Mutations in an antibody Fv directed at a Terrabacteria RNA-binding protein

The target is an RNA-binding protein from the Terrabacteria group: MPIDDDVIRLGQFLKLANLIESGAEAKTVIASGLVRVNDEVELRRGRQLHSGDVVALAGHQVRVVTVG

Starting Fv, with heavy (H:) and light (L:) chains each numbered sequentially: VH: EVQLVESGAEVKKPGASVKVSCKASGYTFTRLPIHWVRQAPGQRLEWMGWIDPGSGQTKYSQKFQDRVTITRDTSASTAYMELSSLRSEDTAIYYCARLPSIIPIKGFLLVLLGDVYWGQGTLVTVSS VL: QSALTQPASVSGSPGQSITISCTGTSSDDGEIQLESWFQQHPGKAPKLMLYDGSTRASGVSSRFSGSKSGNTASLTISGLQAEDEADYYCSSLAGSRILVFGGGTKLTVL

This is the structural model for those sequences.
Amino acid sequence: MPIDDDVIRLGQFLKLANLIESGAEAKTVIASGLVRVNDEVELRRGRQLHSGDVVALAGHQVRVVTVG
Amino acid sequence: EVQLVESGAEVKKPGASVKVSCKASGYTFTRLPIHWVRQAPGQRLEWMGWIDPGSGQTKYSQKFQDRVTITRDTSASTAYMELSSLRSEDTAIYYCARLPSIIPIKGFLLVLLGDVYWGQGTLVTVSS
Amino acid sequence: QSALTQPASVSGSPGQSITISCTGTSSDDGEIQLESWFQQHPGKAPKLMLYDGSTRASGVSSRFSGSKSGNTASLTISGLQAEDEADYYCSSLAGSRILVFGGGTKLTVL
Repeated sequence: MPIDDDVIRLGQFLKLANLIESGAEAKTVIASGLVRVNDEVELRRGRQLHSGDVVALAGHQVRVVTVG
Repeated sequence: EVQLVESGAEVKKPGASVKVSCKASGYTFTRLPIHWVRQAPGQRLEWMGWIDPGSGQTKYSQKFQDRVTITRDTSASTAYMELSSLRSEDTAIYYCARLPSIIPIKGFLLVLLGDVYWGQGTLVTVSS
Repeated sequence: QSALTQPASVSGSPGQSITISCTGTSSDDGEIQLESWFQQHPGKAPKLMLYDGSTRASGVSSRFSGSKSGNTASLTISGLQAEDEADYYCSSLAGSRILVFGGGTKLTVL
């Protein structure tokens, strides 16, 4: 049973970072090209994020840091 | 445009309490923490605590935790800081601010980057 | 949490470089710290200069740079100008979400 809890996906991240209110909103803002990852537009809700990645939406930037 | 507007100057006697307000505008109040920082005349900045306006969760500086209470009214987009048992050394300018912040989640820290905004400061004078 | 130690004052002449140190930025085991630097002119609220270690805030001159080595964060100002005369504060935000300011450094420009 493969388990990897060190990975967070873009759609999940936007909700956890309080940048959106719902998963439906995540799908909309990502598909509309409003989200950047490392200063490049990201259109895939399932984009895997790693430590050091920077996500930008609506004038807010959030950097992911893995604790450990 | 983002603004943090604080309540007016206060003069208090030792032993009293003071409650300073901070009205936020230009952004979604519940999404970002509000910090309280004070500065006595000619002295260093001192962090007092923060509030997450969405949840109401707070964290206080160990120095102030027995005397400070930070609250908010989400319908008014306003945060409050109350400092009790005032003494002359509490004479200071009290700021509310949006500062760089962290959100802890399982296995991750999310570092909130972006612009900093300060209220104009509220002078609280404690004298007999 | 930990105290942050800065020199009380530093000075330099126009055109020179100066460095302000901030010691005590160590973390507990595995705890991330977010370091920031603020500039404060008399009578004004502080202004963010650097955050997240070495990232410049919007509108801040490239003359301001940051670094960290072990337990010490540093702010370097190159090409010193009269307008740089101010108080400078470091801060550290730990994963526990406790924020600490350093004692401040008064920069005098000759």

All structures and effects below are computed predictions without experimental confirmation.

(1) The H:L110F/H:L113P mutant is predicted to be detrimental relative to the starting design, which serves as the first template. In the template, H:Leu110 rests against Phe13 and Ala17 (target residues carry no prefix), while H:Leu113 contacts Gln61 and forms a backbone hydrogen bond with it. The mutant cannot be placed reliably on the target. Proline lacks a backbone NH and phenylalanine needs more room than leucine, so either mutation could be responsible.

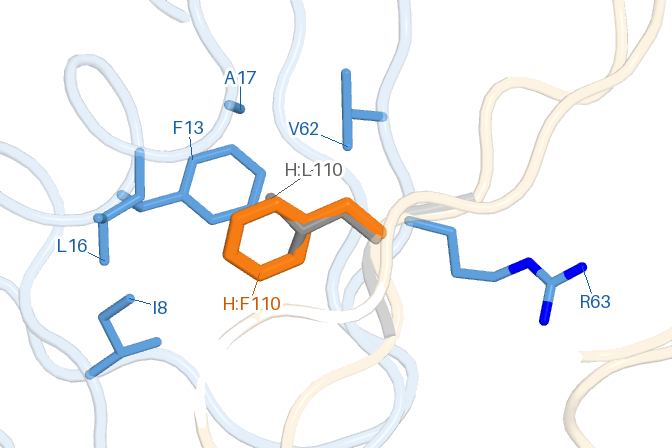
H:L110F, with the old side chain in gray, the new one in orange, and target residues including Phe13, Ala17 and Val62 in blue. The close-ups each come from a single predicted structure, whose polar contacts are dashed; only those that persist from model to model count as bonds in the text.

(2) The modelled affinity of L:Q33G is about the same as that of the template. Neither glutamine nor glycine makes a steady target contact at this CDR-L1 position, which probably explains the tolerance. Elsewhere, a backbone hydrogen bond from H:Arg31 to Asn18 disappears at no evident cost. The mutation is not retained.

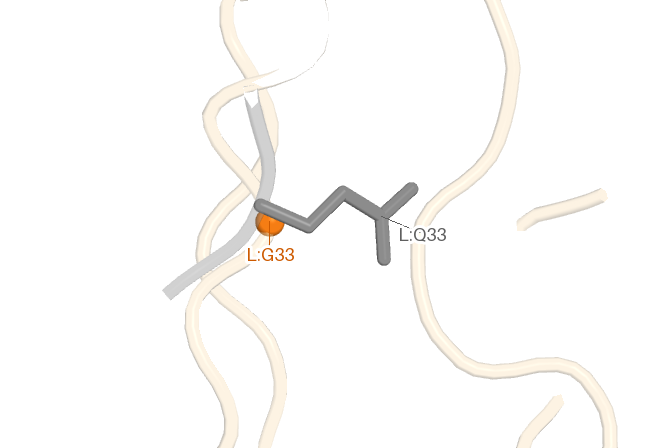
L:Q33G, with the old binder overlaid on the new pose and no target residue near enough to draw.

(3) With L:G95R, predicted affinity increases relative to the template. The CDR-L3 glycine has no steady contact, whereas the long arginine side chain just grazes Val67. H:Val111 meanwhile stops packing against Arg63. These small changes do not clearly explain the gain. The mutant becomes the template.

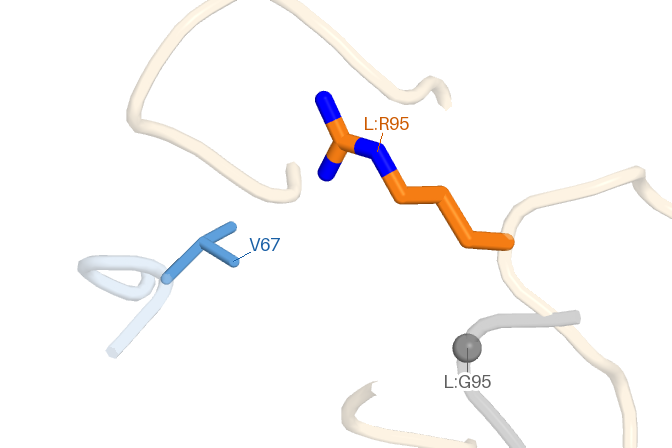
L:G95R beside target Val67.

(4) The binder bearing H:L110V is expected to hold the target far less well than the template. Valine keeps the contacts of this CDR-H3 leucine with Phe13 and Ala17 and adds Val62, and L:Arg95 settles against Val67. The contacts alone therefore do not explain the loss. One possibility is that the shorter, β-branched side chain fills the hydrophobic space between the target's helix and strand less completely.

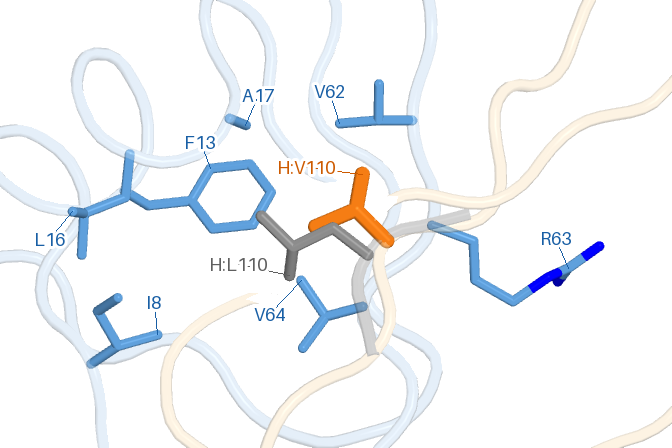
H:L110V among target residues including Phe13, Leu16, Ala17 and Val62.

(5) H:L110E/H:L113I is predicted to make the Fv a much weaker binder than the template. H:Leu110 normally meets Phe13 and Ala17, and H:Leu113 now lies across Val54, Gln61, Val62 and Arg63, but the mutant yields no dependable bound structure. Burying a carboxylate among nonpolar side chains is a plausible cause, although the effect of the isoleucine cannot be separated from it.

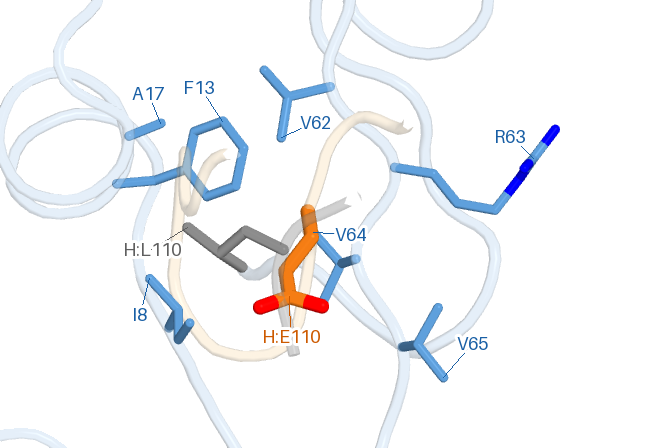
H:L110E overlaid on the template's pose, near target Ile8, Phe13, Ala17 and Val62.

(6) For H:F108V, the computed verdict is a large loss. In the template, H:Phe108 of CDR-H3 lies against Asp6, Val7 and Ile8 in a target loop and Val64 in a strand. Valine gives up all of these and contacts Thr66 instead. Hydrophobic character alone seems insufficient here, since bridging loop and strand probably takes the reach and broad face of the ring.

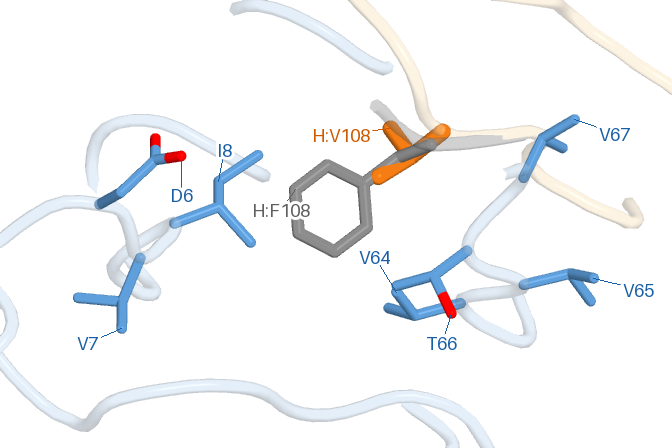
H:F108V with target Asp6 to Ile8 and Val64 to Val67.

(7) The H:L110Y/H:L113I mutant is predicted to be strongly detrimental. The pose shifts: H:Tyr110 leaves Phe13 and Ala17 to pair its backbone with Val65 and touch Val67, and H:Ile113 keeps only the Val62 contact. H:Phe108 takes over the backbone bond to Val67 from H:Gly107 and loses Val7 and Ile8, while H:Leu112 pairs with Arg63. CDR-H3 thus appears to slip by one residue along the target strand, perhaps because tyrosine does not fit the leucine site, though neither mutation is tested alone.

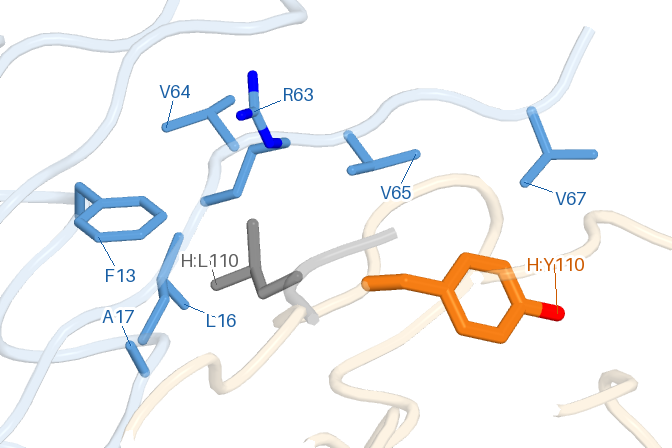
H:L110Y with target residues including Phe13, Ala17, Val65 and Val67.

(8) The modelled affinity of H:I105H/H:L109I is higher than that of the template. Both positions lie in CDR-H3. Histidine contacts Leu16, as the isoleucine does before it. H:Ile109 preserves the backbone bond to Val65 and adds packing against Val67, and neighbouring H:Leu110 gains Val62. A β-branched residue may favor the extended backbone needed for strand pairing, but the gain cannot be assigned to either mutation. Both enter the template.

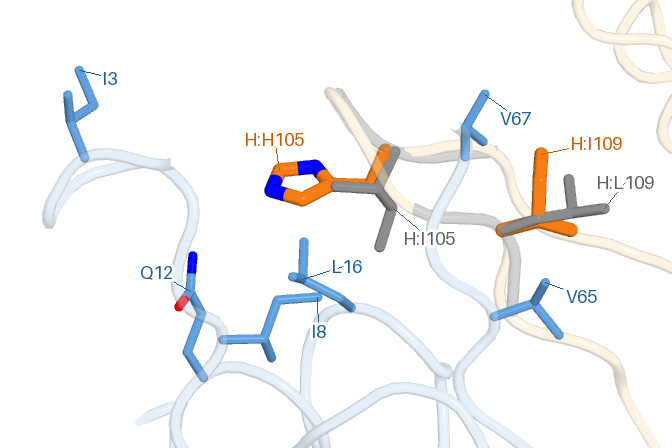
H:I105H/H:L109I with target residues including Ile8, Leu16, Val65 and Val67.

(9) With H:T28S/H:F108G, predicted affinity falls sharply relative to the template. H:Thr28 in CDR-H1 has no steady target contact, whereas H:Phe108 covers Asp6, Val7, Ile8 and Val64. The mutant has no well-defined binding mode. Removal of the ring is the likelier cause, since serine is a conservative replacement for threonine.

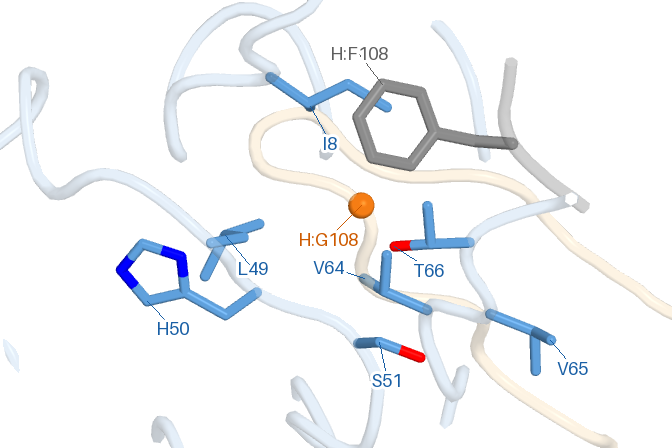
H:F108G in the double mutant, overlaid on the template's pose, with target residues including Ile8, Val64 and Thr66.

(10) The binder bearing H:F108G alone is expected to hold the target far less well than the template. Again no reliable pose emerges, so this mutation suffices for a large loss without H:T28S. Glycine has no side chain to set against Ile8 and Val64 and may also loosen the loop. Together with H:F108V, the result suggests that this site needs a large side chain.

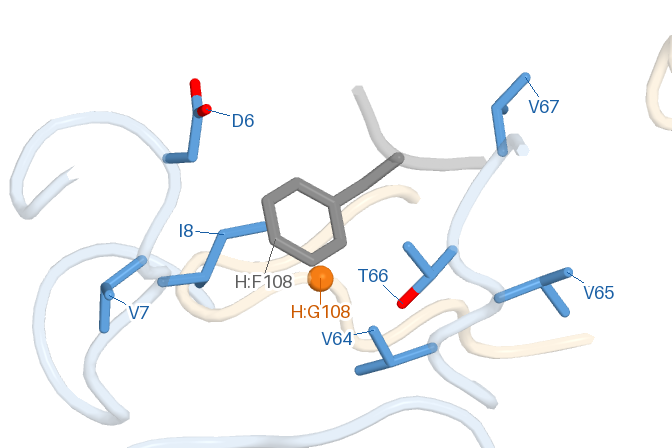
H:F108G overlaid on the template's pose, with target Asp6 to Ile8 and Val64 to Val67.

(11) H:G107T/H:L113Y/L:D52H is predicted to make binding much weaker than in the template. H:Thr107 keeps the backbone bond to Val67 and adds packing and a hydrogen bond with Asp6. H:Tyr113 stays paired with Gln61 and hydrogen-bonds to Arg63, but loses Val54. In CDR-L2, the salt bridge from L:Asp52 to Arg63 gives way to a histidine hydrogen bond and packing. H:Phe108 also loses Val7, and H:Leu110 loses Val62. The new polar contacts apparently do not make up for the lost charge pair and nonpolar packing, although each mutation's share is unknown.

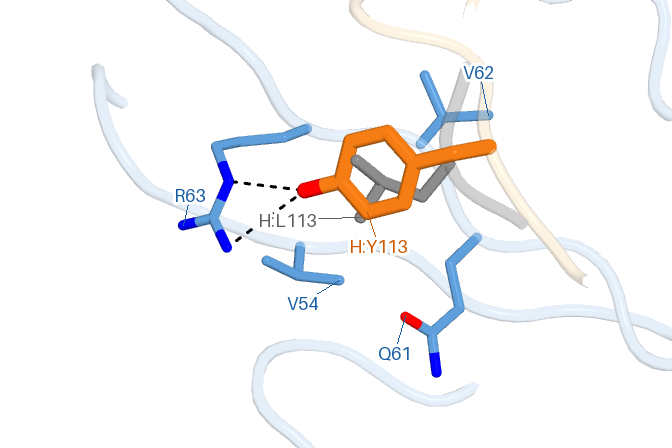
H:L113Y with target Val54, Gln61, Val62 and Arg63.

(12) For H:D52E/H:L112Y/L:I32G, the computed verdict is a gain. H:Tyr112 retains the leucine's contact with Val62 and adds a hydrogen bond to the backbone of Ala17, linking the target's strand and helix. Position H:52 in CDR-H2 has no steady contact with either side chain, and L:Gly32 in CDR-L1 gives up the isoleucine's contact with Val67. New packing appears between H:Leu32 and His60, H:His105 and Ile8, and H:Ile109 and Val65. The tyrosine hydrogen bond is a plausible contributor, but no mutant isolates it. All three mutations enter the template.

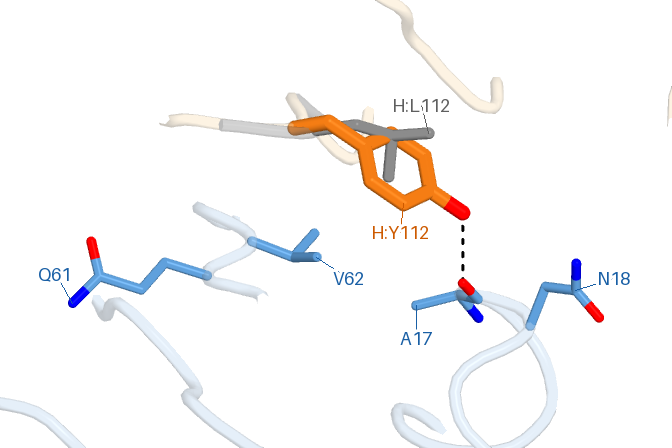
H:L112Y with target Ala17, Asn18, Gln61 and Val62.

(13) The H:I103P/H:V111I/H:Y112E mutant is predicted to be strongly detrimental. In the template's CDR-H3, H:Ile103 touches Ala17, H:Val111 pairs its backbone with Arg63, and H:Tyr112 spans Ala17 and Val62. The mutant's placement is too uncertain to assign contacts. Proline may distort the loop, and glutamate would bring a charge next to Val62 without the tyrosine's hydrogen-bond donor. Either seems more disruptive than the mild change to isoleucine.

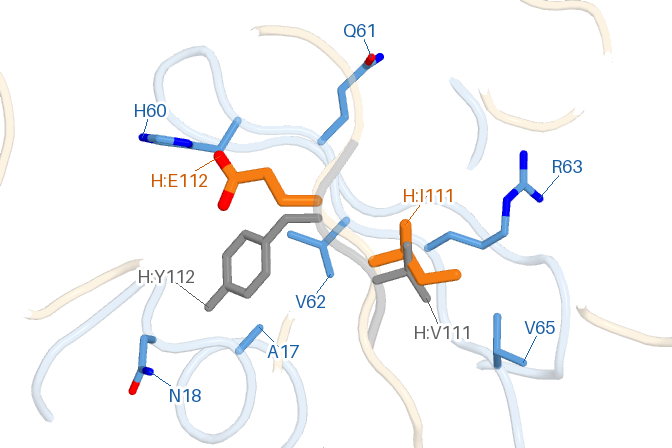
H:V111I/H:Y112E with target residues including Ala17, Val62, Arg63 and Val65.

(14) The modelled affinity of H:V111F/H:L113K/L:Q33M is far lower than that of the template. H:Phe111 keeps its backbone bond and adds packing against Arg63 and Val65. H:Lys113 holds Gln61 but loses Val54 and Arg63, possibly because the arginine repels it. L:Met33 lacks the glutamine's marginal contact with Val67. Elsewhere, H:Arg31 and H:Leu110 gain packing, but H:His105 loses Ile8, H:Ile109 stops packing against Val65, and H:Thr30 loses its hydrogen bond to Asn18. Both the added charge and the added bulk may contribute.

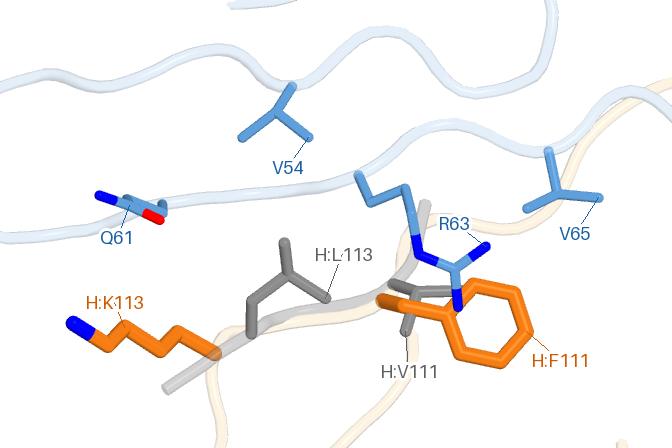
H:V111F/H:L113K with target Val54, Gln61, Arg63 and Val65.

(15) With H:Y27F/H:I103T/L:T55A, predicted affinity drops steeply relative to the template. H:Thr103 loses the isoleucine's packing against Ala17, H:Phe27 in CDR-H1 loses a glancing contact with His60, and position L:55 in CDR-L2 has no steady contact before or after. Although H:Asp115 gains a hydrogen bond to His60, H:Thr30 and H:Arg31 lose their backbone bonds to Asn18, and H:Arg31 leaves Leu19. A weaker grip around the end of the target helix may explain the loss, which cannot be traced to one mutation.

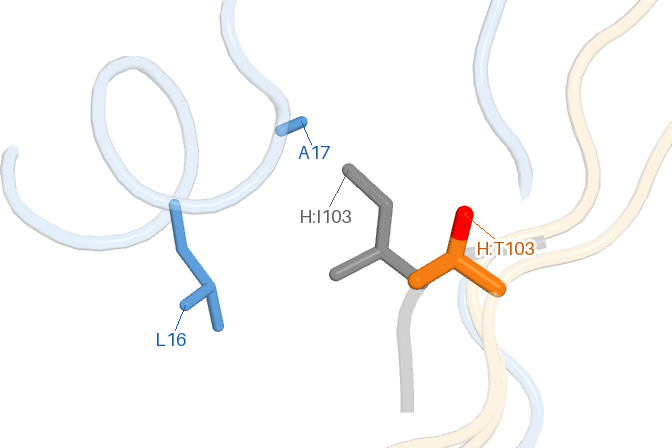
H:I103T with target Leu16 and Ala17.

(16) The binder bearing H:L32F/H:Y112E/H:L113S is expected to hold the target far less well than the template. H:Phe32 in CDR-H1 still contacts His60. H:Glu112 keeps Val62 but loses the hydrogen bond to Ala17, and H:Ser113 retains only the backbone bond to Gln61, with none of the leucine's packing. H:Thr30 and H:Arg31 again lose their bonds to Asn18, and H:Arg31 leaves Leu19. New contacts from H:Val111 to Arg63 and from L:Arg95 to Val67 do not compensate, which suggests that strand pairing needs support from the side chains around it.

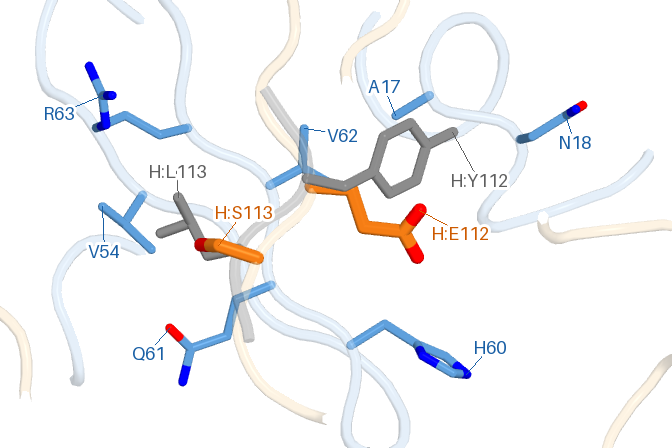
H:Y112E/H:L113S with target residues including Ala17, Val54, Gln61, Val62 and Arg63.

The best design is mutant 12, which carries H:D52E/H:I105H/H:L109I/H:L112Y/L:I32G/L:G95R and is predicted to bind far better than the starting Fv. Its sequence is: VH: EVQLVESGAEVKKPGASVKVSCKASGYTFTRLPIHWVRQAPGQRLEWMGWIEPGSGQTKYSQKFQDRVTITRDTSASTAYMELSSLRSEDTAIYYCARLPSIIPHKGFILVYLGDVYWGQGTLVTVSS VL: QSALTQPASVSGSPGQSITISCTGTSSDDGEGQLESWFQQHPGKAPKLMLYDGSTRASGVSSRFSGSKSGNTASLTISGLQAEDEADYYCSSLARSRILVFGGGTKLTVL

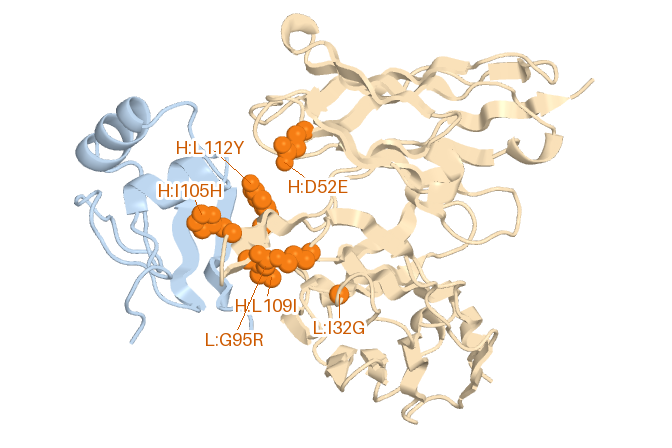
The final complex, with the target in pale blue, the binder in pale orange, and side chains that differ from the start as orange spheres.

The predictions favor an extended CDR-H3 that pairs with the target strand, with the backbones of H:Gly107, H:Ile109, H:Val111 and H:Leu113 bonded to Val67, Val65, Arg63 and Gln61, respectively. Single mutations give the firmest support to two hydrophobic anchors: a large aromatic ring at H:108 against Ile8 and Val64, and leucine at H:110 against Phe13 and Ala17.

Evidence from combined mutations is less direct. It favors tyrosine at H:112, which packs against Val62 while hydrogen-bonding to Ala17, and aliphatic side chains at H:103, H:109 and H:113, with histidine accommodated at H:105. Around this core, the best design keeps CDR-H1 against Asn18, Leu19 and His60, along with salt bridges from H:Arg31 to Glu21 and from L:Asp52 to Arg63.

The predictions disfavor shrinking either anchor. They also disfavor combinations that place an aromatic residue at H:110, put a charge at H:110, H:112 or H:113, or introduce proline at H:103 or H:113. Added contacts are not in themselves a sign of better predicted binding, particularly when they come at the expense of strand register or existing hydrophobic packing.